The target is an Xre family prophage protein from Lactiplantibacillus plantarum.

Target sequence: MAKNTAMIIAENIRIQMAINNIHVTDMANNIGISRNTITNLKSGRMKMIQIRTLENVANYFEITVGELVTEHHLGVS

Starting antibody Fv, numbered sequentially along each chain: VH: EVQLVESGGGLVQPGGSLRLSCAASGFTFDGYAMSWVRQAPGKGLEWVSVIYVGGNTYYADSVKGRFTISRHNSKNTLYLQMNSLRAEDTAVYYCARTRFSFHVWGQGTTVTVSS VL: DIVMTQSPSFLSASVGDRVTITCRASQGIIIKQLAWYQQKPGKAPKLLIYATSNLESGVPSRFSGSGSGTEFTLTISSLQPEDFATYYCQQGNIGKSWTFGQGTKLEIK

Computed backbone of the complex, before any changes:
């Protein structure tokens, strides 16, 4: 069954942080959101996410919002 | 069309001050980190400073304590306040949209520090 | 800071030649950190390749990049007249610093 959107975003954020060696404190400070917000994003427990936050996260990782919200296929990071 | 246009360069004496501006258009300015990168005459490229969306700033060691990067998001403008200028600060200064790399560059503004 | 060292610093080549420029980092970097730029006299640098091997939009396919760890290369498979320029590698360490190689000037033979 398809994962819900929050879990897809969470997985993609965890992947991007690992691939790029990005840590929670740096990400929080550079995007301008709390460490708790990042932790909740990574866990898939966010009820709501502002579109601006998604845009800022995607830009930080050098991916599109579309890539951030899309489930990965067969070994694609 | 994405554009960055620098201004404010000129001739200044050692110890003087100068403020550079960079006008951005064609993209959502407040969604991107922005940098200044400089190039001394006949020399290579040197990153100077970055400001992130959240307001965090980072500086090259050669300019720490003398230069201040800032932005005015509603005016789509990036600034570099340069104080205590030295001859080695003479360069063309570029503003650049910043990720891991510099995807968009302005055409530069020239700062000359000379007696 | 991560020091980026290019070789050669100067290269003379003919139209049609295959050219390789090497960039060495003073410590290992990840592939996303590495980029290549072209700069012509009096012009701003132009991004050619980001994340080691990805061509920036509008860059001809004769340009390619590869490498990992501390060793990275830019290759031009068949030089064109418009490719004579200075080339820079660059590493980007998010939240710390960006450093450039010293440049490779590519001139017509």
């Amino acid at each position: 069954m398809a994962k819900n959107t929050a879990m897809i975003i969470a997985e993609n954020i965890r992947i991007q942080m690992a691939i790029n060696n990005i840590h929670v404190t740096d990400m929080a400070n550079n995007i301008g959101i709390s460490r708790n917000t990042i932790t909740n994003l990574k866990s898939g427990r966010m009820k709501m996410i502002q579109i601006r936050t998604l845009e800022n996260v995607a830009n930080y990782f050098e991916i599109t919002v579309g890539e951030l919200v899309t489930e990965h296929h067969l070994g694609v990071s | 069309e994405v554009q960055l246009v620098e201004s404010g360069g000129g001739l200044v004496q050692p110890g003087g001050s100068l403020r550079l501006s960079c006008a951005a258009s064609g993209f959502t300015f407040d969604g991107y980190a922005m940098s200044w990168v400089r190039q001394a005459p006949g020399k290579g490229l040197e990153w100077v400073s970055v400001i992130y969306v959240g307001g965090n700033t980072y500086y090259a060691d050669s300019v720490k304590g003398r230069f201040t990067i800032s932005r005015h998001n509603s005016k789509n403008t990036l600034y570099l306040q340069m104080n205590s200028l030295r001859a080695e600060d003479t360069a063309v200064y570029y503003c650049a949209r910043t990720r891991f790399s510099f995807h968009v560059w302005g055409q530069g503004t020239t700062v000359t520090v000379s007696s | 800071d991560i020091v980026m060292t290019q070789s050669p610093s100067f290269l003379s080549a003919s139209v049609g030649d295959r050219v390789t420029i090497t960039c060495r980092a003073s410590q290992g970097i990840i592939i996303k950190q590495l980029a290549w730029y072209q700069q012509k006299p009096g012009k701003a640098p132009k991004l050619l390749i980001y994340a080691t091997s990805n061509l920036e939009s509008g860059v001809p396919s004769r340009f390619s990049g590869s490498g990992s760890g501390t060793e990275f290369t830019l290759t031009i498979s068949s030089l064109q007249p418009e490719d004579f320029a200075t080339y820079y590698c660059q590493q980007g360490n998010i939240g710390k610093s960006w450093t450039f190689g010293q440049g490779t000037k590519l001139e017509i033979k």

Every structure and binding outcome here is a computational prediction, and none comes from an assay.

## Variant 1: all three VH loops

Is VH Y32→L/G54→L/F100→Y likely to make the binder stickier toward the target?

Result: No, likely less sticky. In the starting design, VH Y32 rests against the target's N59, and VH G54 makes a backbone-to-backbone hydrogen bond with its N30. VH F100 packs against the target's N20 and E62 and hydrogen-bonds to E62 through its backbone. The variant cannot be placed reliably, so no single mutation can be blamed.

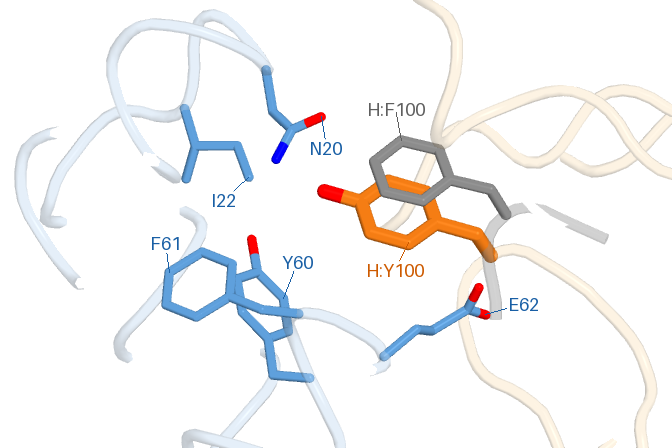
VH F100→Y near the target's N20, Y60, F61 and E62, with the old side chain gray, the new one orange and target residues blue. The close-ups each come from a single predicted structure, whose polar contacts are dashed; only those that persist from model to model count as bonds in the text.

## Variant 2: two charges and a glycine

If the VH D30→N/G54→Y/R99→I variant were made, would it lose grip on the target?

Result: Yes, its grip is predicted to loosen. VH D30 forms a salt bridge with the target's R52, which neutral asparagine cannot reproduce. VH G54 gains a bulky ring, and VH R99 gives up the side chain that reaches the target's N59 and E62. With no dependable pose, these effects cannot be separated.

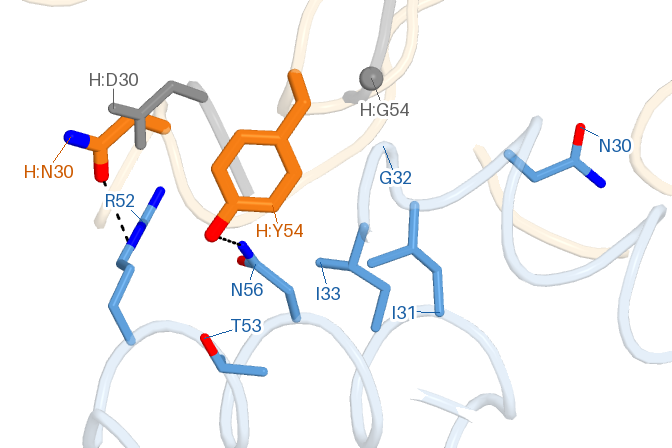
VH G54→Y/D30→N near target residues including N30, I31 and R52.

## Variant 3: lysine in CDR-L1

For VL K32→W, in which direction does binding to the target change?

Result: Downward: predicted binding deteriorates. The lysine hydrogen-bonds to the target's Q16 and the backbone of its F61. The variant's placement is uncertain, but a rigid tryptophan probably cannot stand in for a slender, flexible donor reaching both partners.

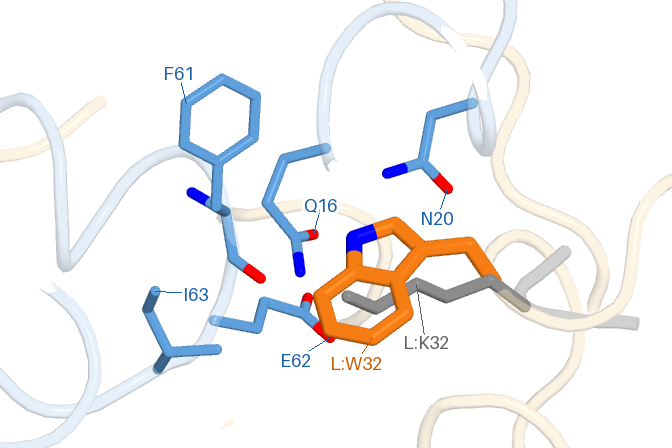
VL K32→W beside the target's Q16, N20 and F61.

## Variant 4: CDR-H2 and CDR-H3

For binding to the target, is VH V53→I/N56→E/F100→V an upgrade or a downgrade?

Result: A predicted downgrade. VH V53 hydrogen-bonds backbone to backbone with the target's N30, while VH N56 bonds to that same residue and leans on N29. Glutamate lacks asparagine's side-chain donor, and valine has less reach than VH F100. Either could matter, but no reliable complex emerges to show which.

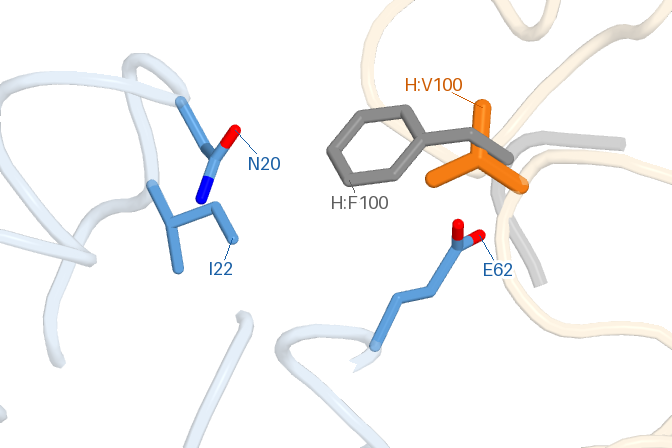
VH F100→V, laid onto the earlier design's pose, near the target's N20, I22 and E62.

## Variant 5: lysine in CDR-H2

Following VH Y52→K, how does the binder compare with the best design so far?

Result: It is predicted to bind worse. The tyrosine lies against the target's N30 and Y60, both in helices. Lysine offers a charged, mobile chain in place of a flat ring, which may be why the variant finds no convincing position.

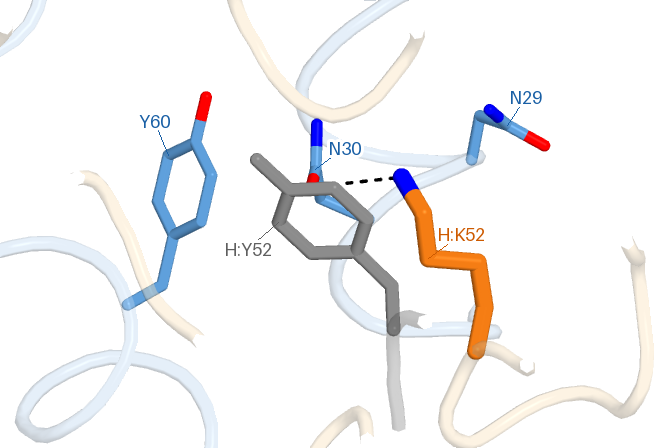
VH Y52→K near the target's N29, N30 and Y60.

## Variant 6: serine in CDR-H1

In your opinion, does VH G31→S push affinity up or down?

Result: Neither direction, the prediction suggests. Glycine contributes only a backbone hydrogen bond to the target's N59. Serine keeps it and adds bonds to the target's E55 and N56. These may merely replace bonds to water, leaving little net gain.

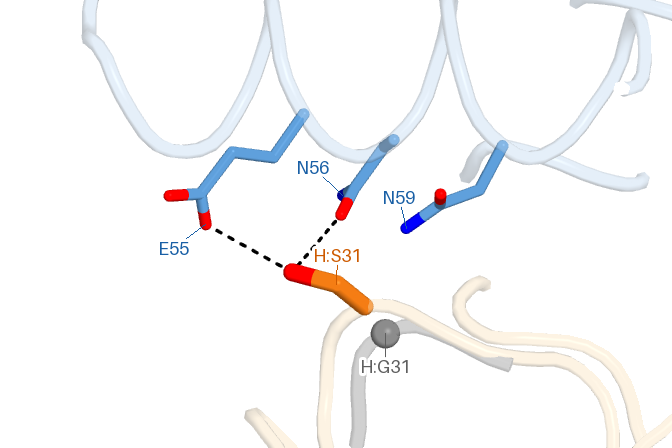
VH G31→S beside the target's E55, N56 and N59.

## Variant 7: tyrosine at VH 58

Is VH Y58→T likely to make the binder stickier?

Result: No, likely less sticky. This CDR-H2 tyrosine both packs against the target's N30 and hydrogen-bonds to it. Threonine also carries a hydroxyl, but probably holds it too close to the backbone to reach. The variant's pose is too uncertain to check.

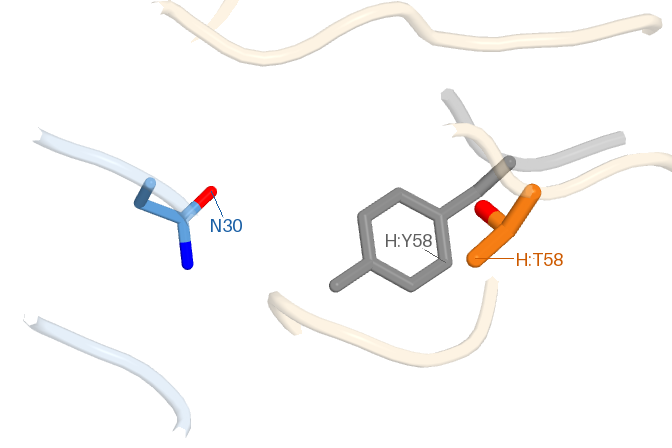
VH Y58→T beside the target's N30.

## Variant 8: leucine in CDR-H1

Would the VH G31→L variant lose grip on the target?

Result: No, its grip is predicted to tighten. Leucine keeps the backbone bond to the target's N59 and settles against E55, N56 and N59 on a helix face. Covering this polar surface appears more useful than serine's hydrogen bonding, even though VH V53 loses its backbone bond to the target's N30. This becomes the best design so far.

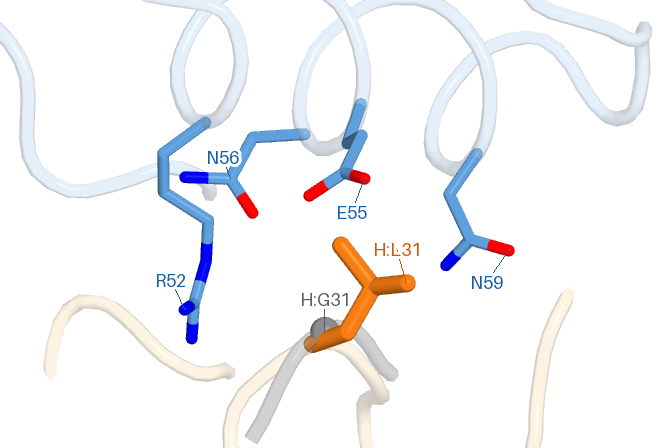
VH G31→L against the target's R52, E55, N56 and N59.

## Variant 9: VH 31, 58 and 101

Which way does binding move with VH L31→M/Y58→I/S101→G?

Result: Sharply downward, in the prediction. Methionine replaces the newly placed leucine, isoleucine cannot make the hydrogen bond from VH Y58 to the target's N30, and glycine replaces a serine that only grazes the target's E62. No trustworthy pose results. Variant 7 makes the tyrosine's loss a suspect, without clearing the others.

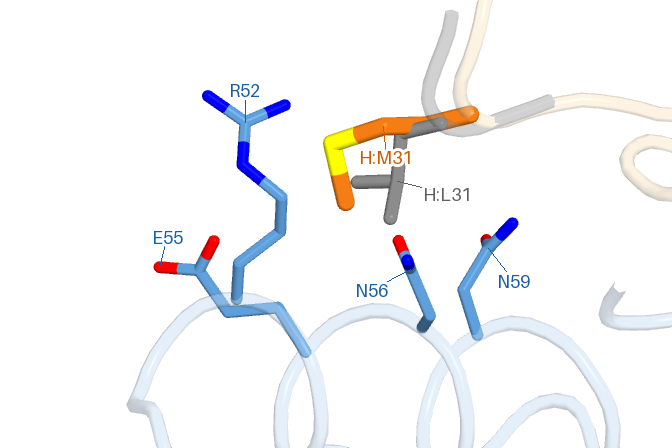
VH L31→M near the target's R52, E55, N56 and N59.

## Variant 10: aspartate in CDR-H2

Is VH Y52→D an upgrade or a downgrade for binding?

Result: A large predicted downgrade. Short, charged aspartate replaces the ring covering the target's N30 and Y60, and the binder has no clear placement. Since both positive and negative replacements do poorly, the loss of aromatic packing is a likelier cause than the sign of the charge.

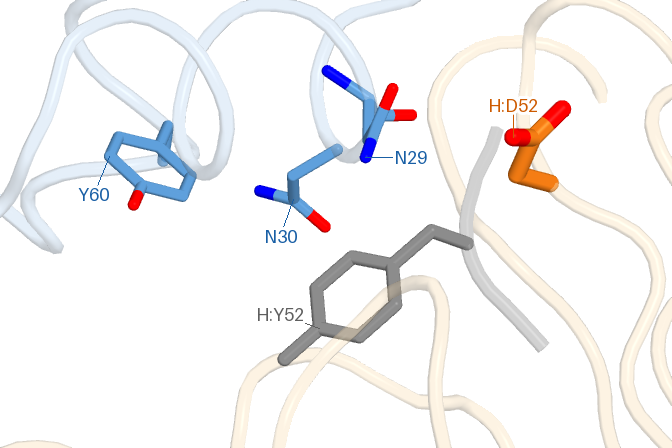
VH Y52→D near the target's N29, N30 and Y60.

## Variant 11: CDR-H1 and the VL framework

With VH T28→A/L31→F and VL Y50→N, how does binding compare with the best design so far?

Result: It is modelled as worse. Phenylalanine keeps the backbone bond to the target's N59 but packs on R52 and E55, leaving N56 and N59. VH Y58 also stops packing against the target's N30. VH 28 loses a faint touch on the target's R52, and VL 50 makes no lasting contact either way. The ring may fit less well than leucine, though it is not tested alone.

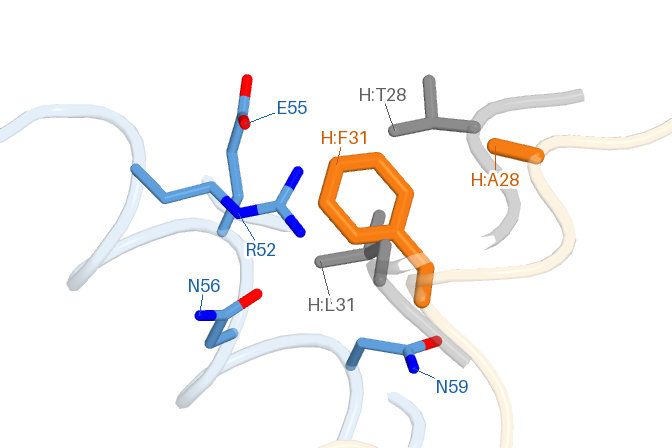
VH L31→F/T28→A near the target's R52, E55, N56 and N59.

## Variant 12: arginine in CDR-H3

Would you expect VH R99→G to push affinity up or down?

Result: Up, by prediction. Arginine hydrogen-bonds to the target's N59 and packs on E62, whereas glycine only brushes E62. Meanwhile, the packing of VH L31 shifts from the target's N59 to R52. The contacts do not explain the gain, though a smaller residue may let the loop settle more easily. The mutation joins VH G31→L in the best design so far.

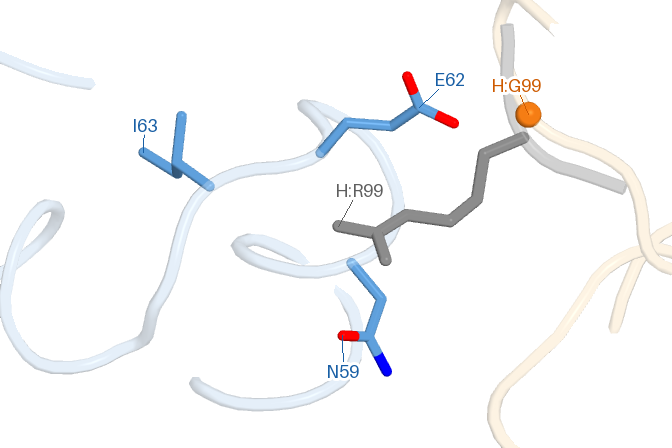
VH R99→G near the target's N59, E62 and I63.

## Variant 13: CDR-H1 and CDR-H3

Is VH D30→G/F100→N/S101→D likely to make the binder stickier?

Result: No, likely far less sticky. The mutations remove the acid paired with the target's R52, take away the ring lying on its N20 and E62, and put a negative charge near E62. Each is a plausible cost, but the complex is too uncertain to tell them apart.

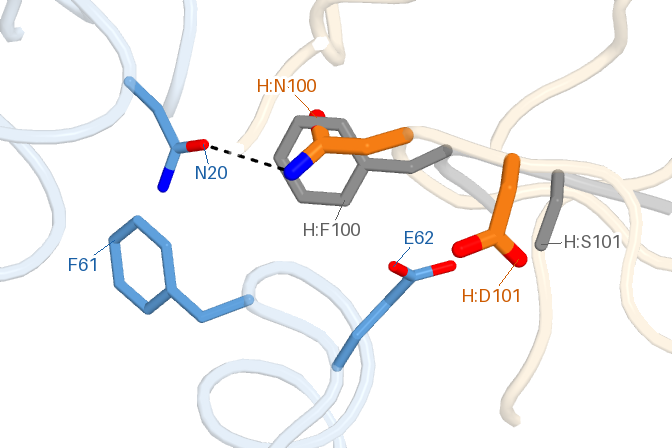
VH F100→N/S101→D near the target's N20, F61 and E62.

## Variant 14: threonine in CDR-H3

If the VH S101→T variant were made, would its grip loosen?

Result: No, its predicted grip stays about the same. Serine and threonine both just skim the target's E62, so the extra methyl group seems to have little to press against. The mutation is not kept here.

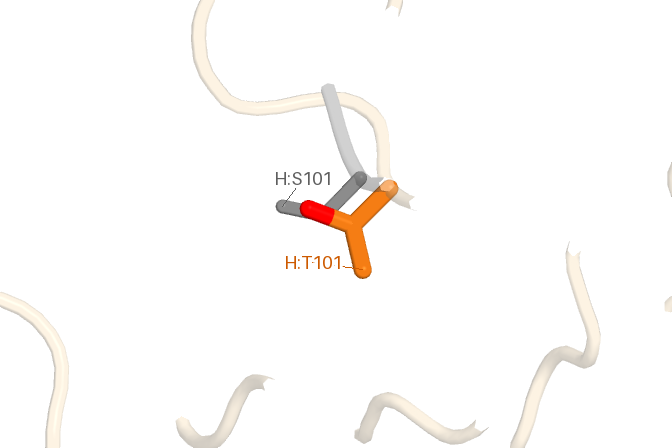
VH S101→T, with no target residue close enough to be drawn.

## Variant 15: leucine in CDR-H3

For VH F100→L, what is the direction of any change in binding?

Result: Downward: modelled binding weakens. Leucine keeps the backbone bond to the target's E62 but loses the ring's packing on N20 and E62. VL I30 also leaves the target's N20, and VL K32 loses its bond to the target's F61 backbone. New bonds from VH S101 and H103 to the target's E62, and VL I94 packing on its I22, do not compensate. The ring may help seat the neighbouring VL loop.

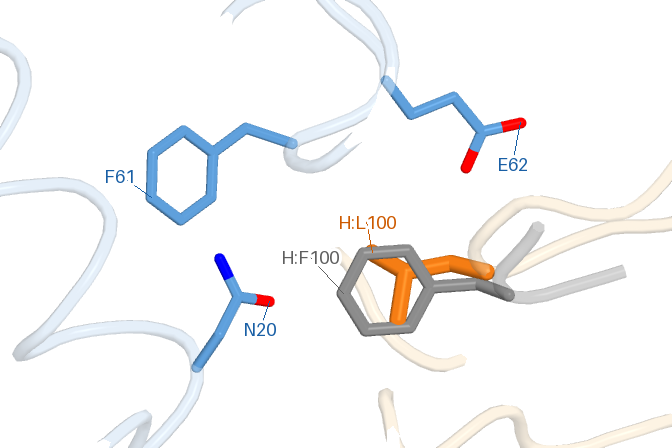
VH F100→L beside the target's N20, F61 and E62.

## Variant 16: CDR-H3, CDR-L1 and CDR-L3

Is VH S101→T with VL Q33→G/N93→E an upgrade or a downgrade?

Result: A predicted upgrade. VH T101 still only grazes the target's E62, and VL 33 has no steady contact before or after. VL E93 now lightly touches the target's loop residue N21, and VH F100 extends its packing to the target's F61. Since VH S101→T alone changes little, the VL mutations or the combination probably matter, perhaps by adjusting loop shape. All three enter the best design so far.

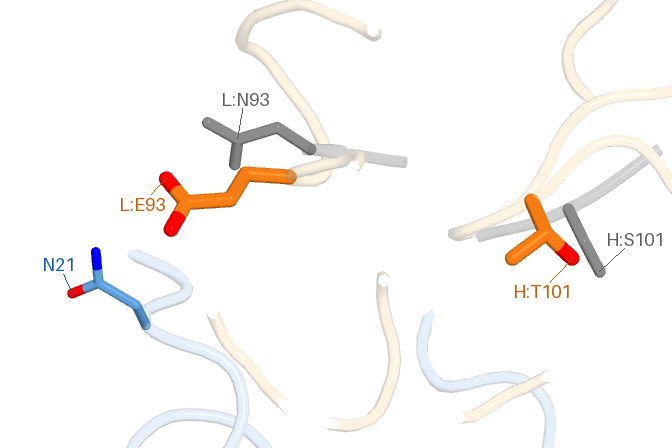
VH S101→T and VL N93→E, with the target's N21.

## Variant 17: three VH aromatics

Following VH Y32→L/Y58→F/F100→L, how does the binder compare with the best design so far?

Result: It is predicted to bind far worse. VH L32 still packs on the target's N59, but VH F58, lacking a hydroxyl, loses the bond to N30 and hardly meets it. VH L100 holds the target's E62 while losing N20 and F61, which VL I94 picks up. VH L31 loses its packing on the target's N56 and its bond to N59, and VH V53 leaves the target's I31. The damage is widespread and cannot be assigned to one mutation.

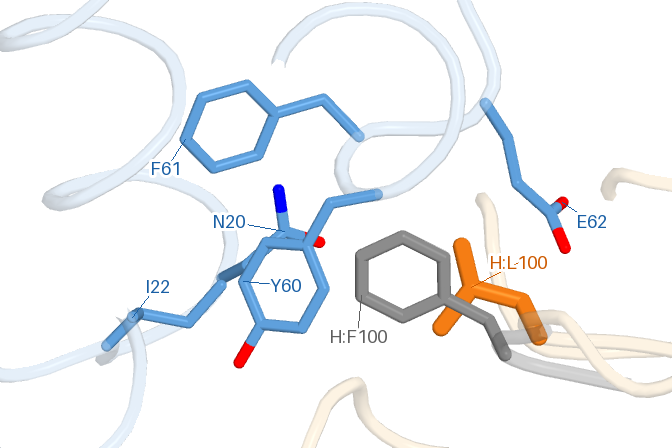
VH F100→L near the target's N20, I22, Y60, F61 and E62.

## The final design

The best overall is variant 16, carrying VH G31→L/R99→G/S101→T and VL Q33→G/N93→E. It is predicted to bind far better than the start, with moderate confidence in the modelled interface.

Final sequence: VH: EVQLVESGGGLVQPGGSLRLSCAASGFTFDLYAMSWVRQAPGKGLEWVSVIYVGGNTYYADSVKGRFTISRHNSKNTLYLQMNSLRAEDTAVYYCARTGFTFHVWGQGTTVTVSS VL: DIVMTQSPSFLSASVGDRVTITCRASQGIIIKGLAWYQQKPGKAPKLLIYATSNLESGVPSRFSGSGSGTEFTLTISSLQPEDFATYYCQQGEIGKSWTFGQGTKLEIK

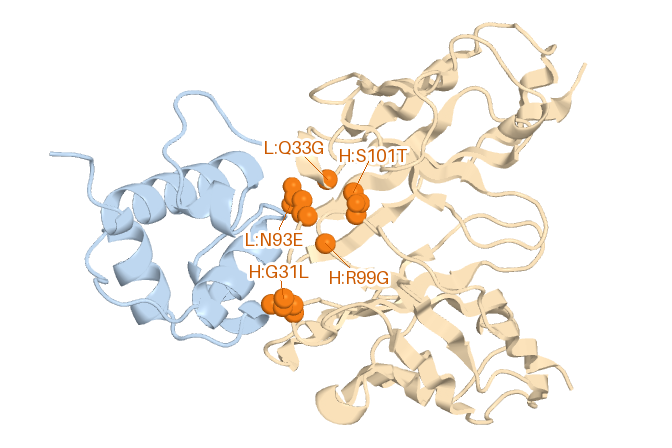
The whole final complex, with the target pale blue, the binder pale orange and side chains that differ from the start as orange spheres.

## What this target wants

The predictions favor broad side chains laid over a largely polar surface. The clearest cases are tyrosines at VH 52 and 58 around the target's N30 and Y60, phenylalanine at VH 100 across its N20, F61 and E62, and leucine at VH 31 along its R52, E55 and N56. They also favor lysine at VL 32, bonding to the target's Q16 and F61 backbone, and glycine over arginine at VH 99.

VH D30 keeps its salt bridge to the target's R52, VH Y32 covers the target's N59, and VH G54 and N56 bond to the target's N30. These look worth preserving, though none is tested alone.

The predictions disfavor a charge at VH 52, smaller replacements for the rings at VH 58 and 100, and tryptophan at VL 32. They also caution against judging by hydrogen bonds alone: serine at VH 31 adds them with no clear benefit, while glycine at VH 99 gives one up and improves predicted binding.